Designing a minibinder against the putative HNH nuclease YajD

The target is YajD, a putative HNH nuclease from Macrococcus, and the sequence used here may be just one domain of it.

Target sequence: MSFFIGVIRVALYNQCAKTMCRELVEKPHKYCEKHRKDTTEREYNKNRYKYSKEYLAFYNSAIWRKKRNKIKRRDNYQCQRCKCNGIITVGTVVDHIIPTKVNWDKRLDDDNLQLLCQSCHNVKTREDEKKYKI

The binder is a helical miniprotein of 83 residues.

Starting binder: DIERILEELERAKDEVEDRIENAVKRKGRKLTKKEIEKEYDYLLREFAKIMDEYGFDDDDDEERLLKLIEKFFRKMDKKFLKR

A model of the two together, with the target as the first chain:
Amino acid sequence: MSFFIGVIRVALYNQCAKTMCRELVEKPHKYCEKHRKDTTEREYNKNRYKYSKEYLAFYNSAIWRKKRNKIKRRDNYQCQRCKCNGIITVGTVVDHIIPTKVNWDKRLDDDNLQLLCQSCHNVKTREDEKKYKI
Amino acid sequence: DIERILEELERAKDEVEDRIENAVKRKGRKLTKKEIEKEYDYLLREFAKIMDEYGFDDDDDEERLLKLIEKFFRKMDKKFLKR
């Protein structure tokens, strides 16, 4: 092991992505064991807090998939914000007008759902974060 | 069959492009933004019918078709709206 460093070592290893760290890690890992634990756990805990089991189950559910497809057809695959501005753009994300974290009971209400393009969804997400402090 | 759906989408796009080009020839001027968006609205409604008839079992197939549709509109914008 210690004798063989050349091209094979580069092909099998990444350099740890933590700033100022020089340790090598086996692909596909991006962080060494020391930094993987700290960075990955923080990111995982943030995502876990954001995506509780209840929210994950809903978004993976057949009832949500059927509703999502219904809304795509209702909106003729058009981004509704672009349409209001006289621009025809393909919608790709079914958005909750009032976010599920703000009002869970409205998660399946047709009137609380709209089809957006990714750009309008990103903008709306930032607006919601300001409006609802989430 | 996804290849059949791809051909139907492309045929609808080509038909609308021909409609726009023929209208330009008849009018002797470029179409306004409003006129182009009316044709785009028609095209997306045709795409929605084609997509609905297909009935996706696989989210990957739907994603592939939506990316193709986005590409169609980018090309049409460059050709007819120059934006």

The site on the target has a positively charged helical stretch (R65, R68, N69, K72, R73) and a loop region (N76, Y77, Q78, G86, I87, I88, V90). The binder faces it with helices 2 and 3. Every structure and binding effect described here is computed, not measured. Each round makes substitutions in the current lead, the best binder so far, and compares the variant with it.

1. Q: Binder D59 and E62, in helix 3, form salt bridges with target R68 and K72, respectively. What happens to binding when the binder carries D59E+E62W? A: It probably deteriorates sharply, and no reliable complex emerges. Tryptophan cannot pair with a lysine's charge, and the longer acid at 59 may be misplaced, but the two effects cannot be separated.

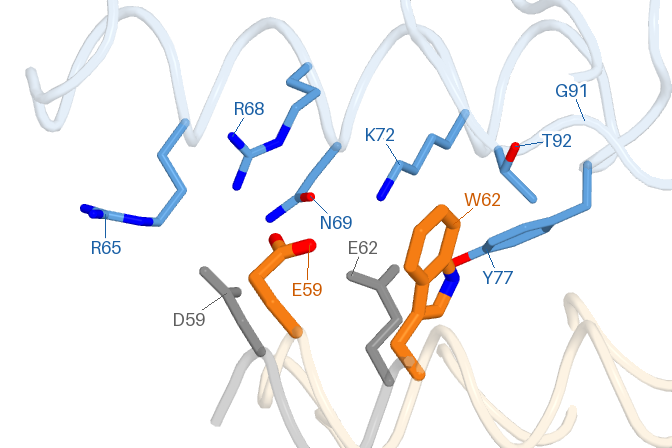
D59E+E62W is overlaid on the lead's pose near target R65, R68, K72 and Y77, with old side chains gray, new ones orange and target residues blue. Dashes in these pictures mark polar contacts in a single prediction; some don't hold up in repeat predictions, and the text doesn't count them.

2. Q: Binder K33, in helix 2, grazes target I87, while binder L66, in helix 3, rests against target Y77. Would K33E+L66F hurt the binder's grip? A: Yes, predicted binding weakens greatly, and the variant's placement is uncertain. A rigid ring may crowd the tyrosine, though the charge reversal at 33 could also be responsible.

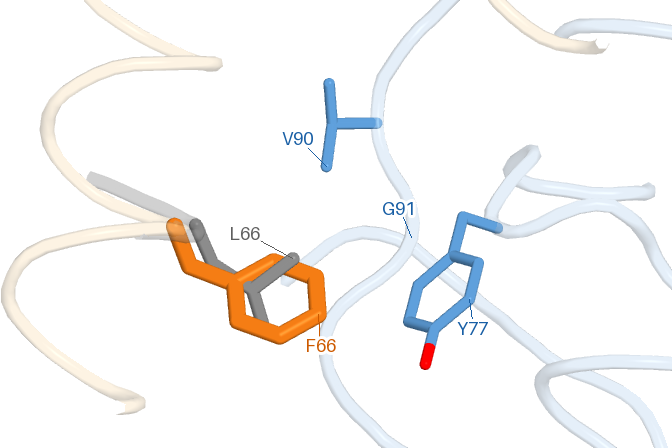
L66F is overlaid on the lead's pose beside target Y77 and V90.

3. Q: Binder K33 lies at the edge of target I87, and binder R45, also in helix 2, sits near the like charge of target K83. Does K33Y+R45E make the binder bind better? A: No, modelled binding is far worse. An acid near K83 looks attractive on paper, but with no dependable structure, the contacts cannot explain the loss.

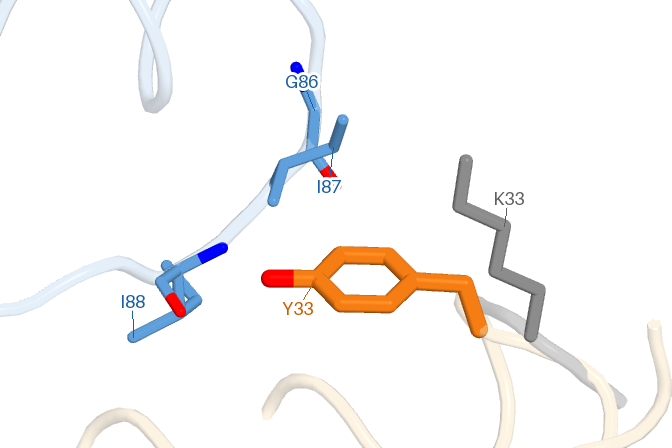
K33Y is overlaid on the lead's pose near target G86, I87 and I88.

4. Q: Binder E62 pairs with target K72. What does E62D do to binding? A: Binding probably deteriorates, and the docking becomes uncertain. Aspartate keeps the charge but is one carbon shorter, which suggests that reach matters here. It is also less favorable in a helix.

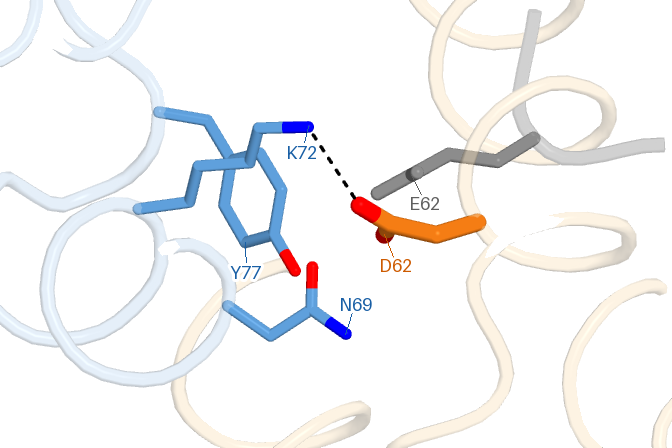
E62D is shown with target N69, K72 and Y77.

5. Q: Binder L44, in helix 2, nestles against target Q78, I88 and V90. Would L44A loosen the binder's hold? A: Yes, the predicted loss is large, with no well-defined binding mode. Trimming leucine to a methyl group probably leaves a gap against this largely nonpolar patch.

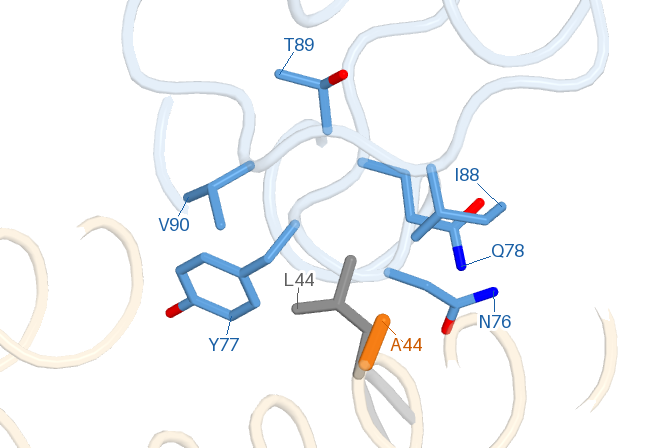
L44A is overlaid on the lead's pose among target Q78, I88 and V90.

6. Q: Binder K33 brushes target I87, and binder Y40, in helix 2, leans on target I88. Is K33N+Y40M a better binder? A: No, it is expected to bind worse, and its position is unresolved. Flexible methionine may cover I88 less well than a ring does, but the change at 33 could matter too.

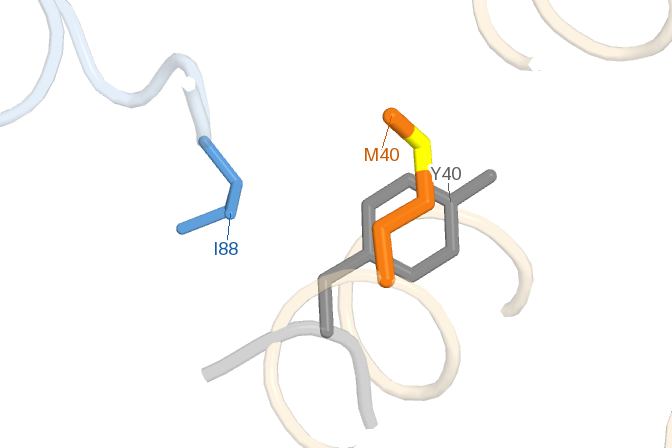
Y40M is shown next to target I88.

7. Q: Binder D52, in helix 2, lies against target R73 and forms a salt bridge with it, while binder R83, at the chain's end, has no lasting target contact. How does binding respond to D52S+R83Q? A: It probably falls steeply, and the complex cannot be modelled reliably. Losing the acid beside R73 is the likelier cause, although neither substitution is tested alone.

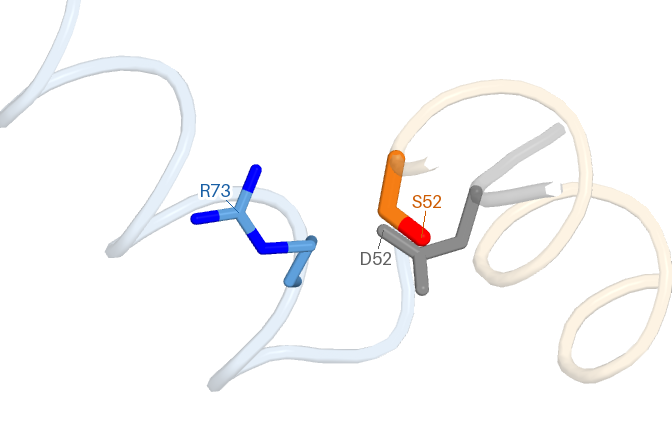
D52S is shown with target R73.

8. Q: Binder D59 pairs with target R68, and binder F73, in helix 3, touches target V90. Would D59P+F73E hurt the grip? A: Yes, computed binding is much weaker, with no trustworthy placement. Proline removes an acid and constrains the backbone, while glutamate puts a charge beside a nonpolar valine. Either could be costly.

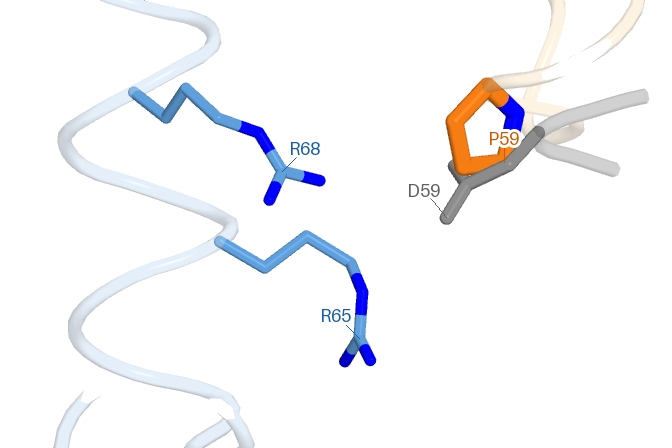
D59P is overlaid on the lead's pose near target R65 and R68.

9. Q: Binder E70, in helix 3, lies against target V90. Does E70M improve binding? A: Yes, predicted binding goes up, and this variant becomes the current lead. M70 still touches V90, while binder I69 no longer does. Valine offers a carboxylate no partner, so an uncharged, greasy side chain of similar length probably suits it better.

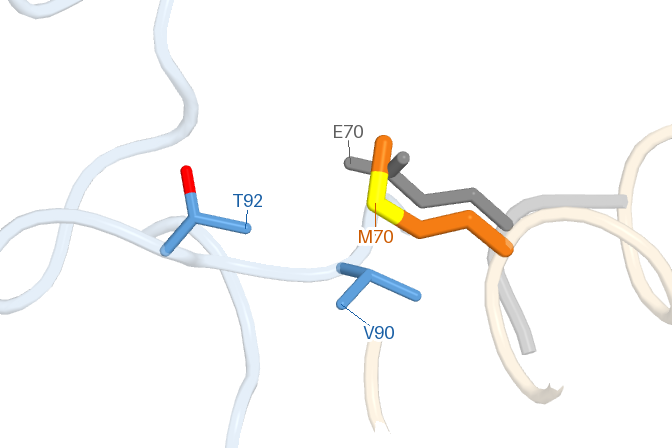
E70M is shown with target V90 and T92.

10. Q: In the E70M lead, binder D41, in helix 2, hydrogen-bonds to target Q78 and touches target I88, while binder D59 pairs with target R65 and R68. What happens with D41Y+D59I? A: Binding probably deteriorates severely, and no convincing complex forms in the model. Isoleucine cannot make the salt bridges, and tyrosine may be too large to keep the hydrogen bond. The share of each is unknown.

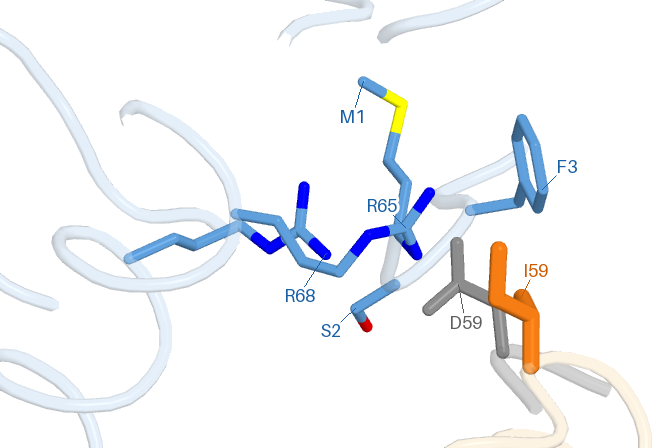
D59I is overlaid on the lead's pose near target R65 and R68.

11. Q: Binder E37, in helix 2, rests on target I87 and hydrogen-bonds to the backbone of target I88. Would E37A weaken the grip? A: Yes, predicted binding drops. A37 only skims I88, binder L44 loses target Y77 and I88, and binder E62 loses its salt bridge to target K72. New contacts appear, from binder M51 to target R73 and as hydrogen bonds from binder D59 and E62 to target N69, but they apparently do not compensate. E37 may help hold the whole binder in register.

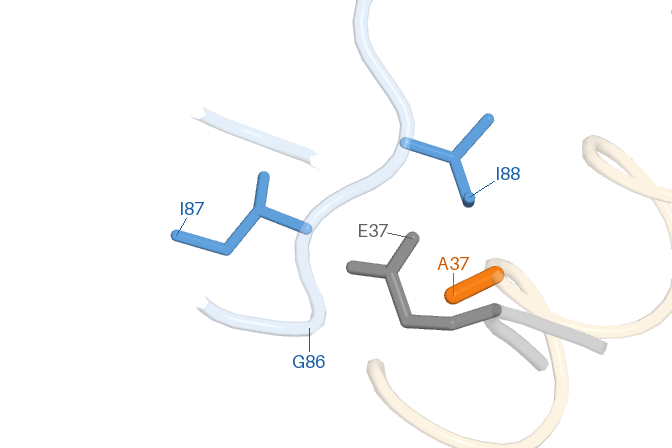
E37A is shown with target G86, I87 and I88.

12. Q: Binder L44 now contacts target Y77, Q78, I88 and V90, and binder R45 touches target N76 near target K83. Does L44F+R45H bind better? A: No, it is predicted to bind far worse, and its docking is doubtful. Phenylalanine is nonpolar but may be the wrong shape for leucine's space. Histidine at 45 may also contribute.

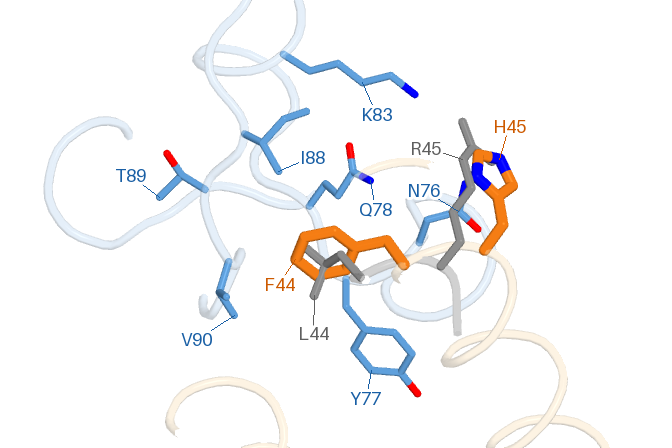
L44F+R45H is shown with target N76, Y77, Q78, K83, I88 and V90.

13. Q: Binder L44 sits against the target's loop, and binder D52 pairs with target R73. What becomes of binding with L44Y+D52Y? A: It probably suffers badly, with no settled arrangement of the two chains. A bulky ring at 44 and a lost salt bridge at 52 are both plausible causes.

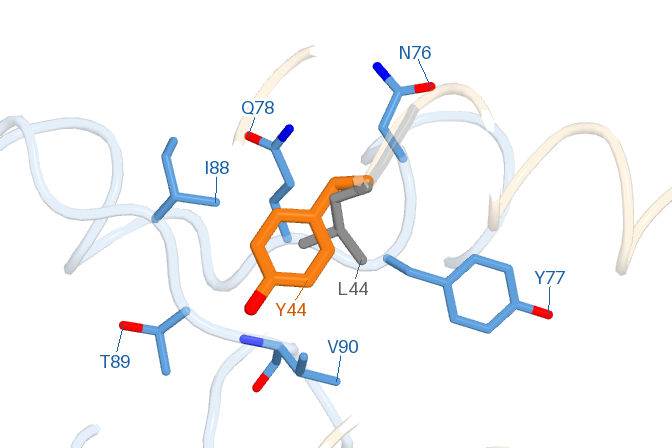
L44Y is overlaid on the lead's pose among target Y77, Q78, I88 and V90.

14. Q: Binder L44 covers target I88 and V90, while binder E62 pairs with target K72 and hydrogen-bonds to target Y77. Would L44E+E62L hurt binding? A: Yes, a large loss is predicted, and the binder cannot be placed with confidence. The swap probably mismatches both surfaces, putting charge against nonpolar residues and a hydrocarbon beside the lysine.

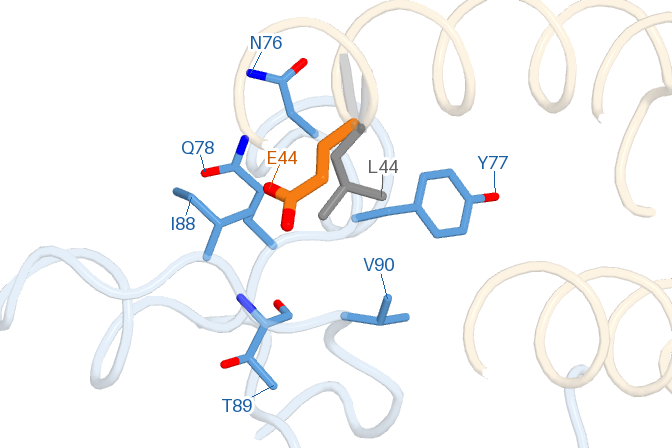
L44E is overlaid on the lead's pose near target Y77, I88 and V90.

15. Q: Binder L44 fits against target Y77, Q78, I88 and V90, whereas binder E63, in helix 3, makes no consistent target contact. Does L44S+E63L strengthen binding? A: No, expected binding falls a long way, and the model gives no firm structure. Small, polar serine is the likelier cause, given the alanine result in round 5, but E63L is not tested separately.

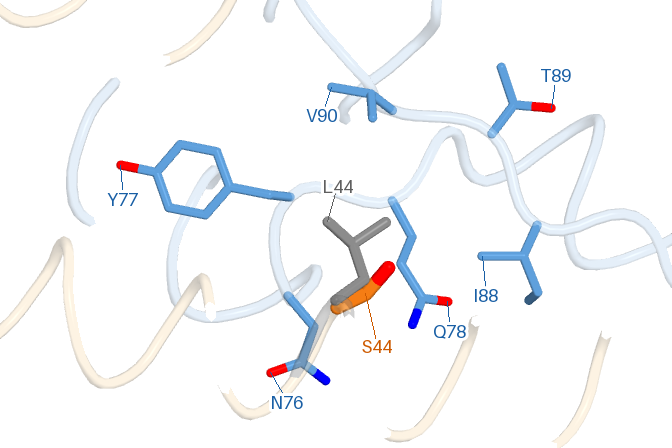
L44S is overlaid on the lead's pose beside target Q78, I88 and V90.

16. Q: Binder I5, in helix 1, has no regular target contact, and binder F56, in the loop between helices 2 and 3, just reaches target Y77. What happens with I5V+F56V? A: Binding probably improves greatly, and this variant becomes the current lead. V5 stays off the target, while V56 makes a backbone hydrogen bond with target R73. Binder E37, F47 and A48 gain contacts with target I88, Y77 and R73, respectively. Binder Y40 loses I88, and binder L44 loses Y77 and I88. A smaller residue at 56 may let the loop settle against R73, but I5V could also shift the helices, so the credit belongs to the pair.

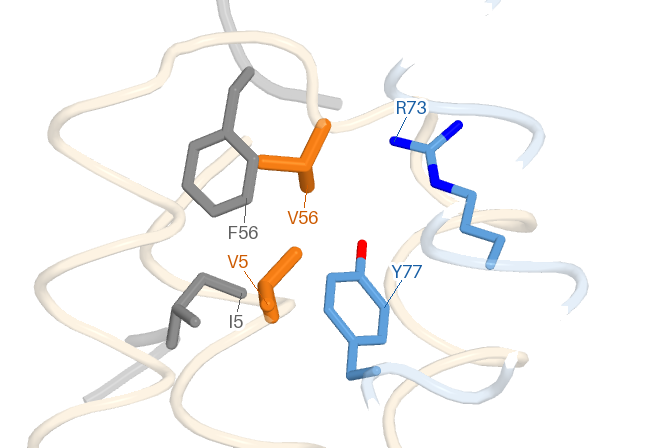
I5V+F56V is shown with target R73 and Y77.

17. Q: In the I5V+F56V+E70M lead, binder L44 touches target Q78 and V90. Would L44D hurt the grip? A: Yes, predicted binding weakens drastically, leaving no credible docked structure. Aspartate branches like leucine but is shorter and charged, and burying it against V90 is probably costly.

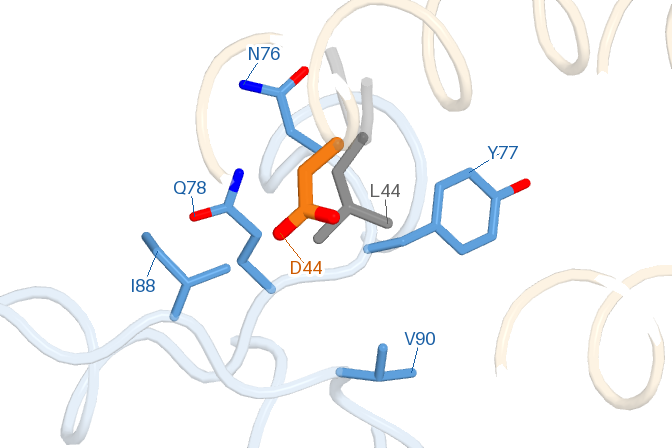
L44D is overlaid on the lead's pose near target Q78, I88 and V90.

The best design overall is the round 16 lead, I5V+F56V+E70M. It is predicted to bind far better than the starting binder, and its interface is modelled with confidence.

Final binder: DIERVLEELERAKDEVEDRIENAVKRKGRKLTKKEIEKEYDYLLREFAKIMDEYGVDDDDDEERLLKLIMKFFRKMDKKFLKR

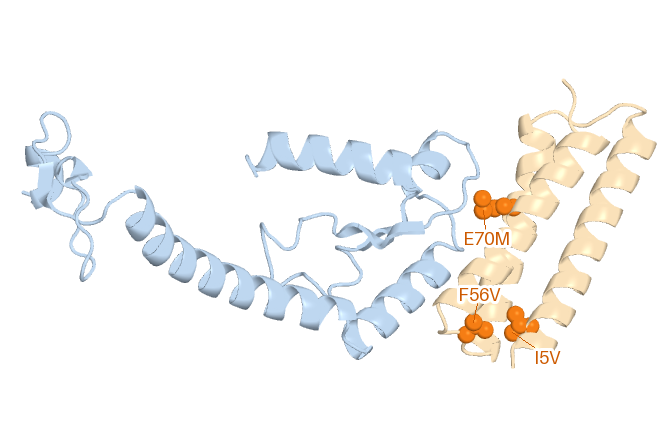
The whole final complex is shown with the target pale blue, the binder pale orange and the side chains that differ from the start as orange spheres.

What does this target want from a binder? On its basic helix, the predictions favor acids. Binder D59 pairs with target R65 and R68, E62 with K72, and D57 with R73, while D57 also hydrogen-bonds to target N69. Position 62 appears to need glutamate's length. Binder M51, D52 and V56 also gather around target R73, and valine at 56 is favored together with valine at 5.

On the target's loop, the predictions favor well-fitted nonpolar side chains. Binder F47, A48, M51 and L66 surround target Y77, and binder L44, L66 and M70 cover target V90. Methionine does better than glutamate at 70. Leucine looks best at 44, since every variant with a smaller, aromatic or charged residue there fares much worse, although only alanine and aspartate are tested alone. Alongside, the models favor keeping binder E37 against target I88 and binder D41 hydrogen-bonded to target Q78.

The predictions argue against removing or shortening the acids that face the basic helix, cutting back E37, changing L44, and placing charge against target V90.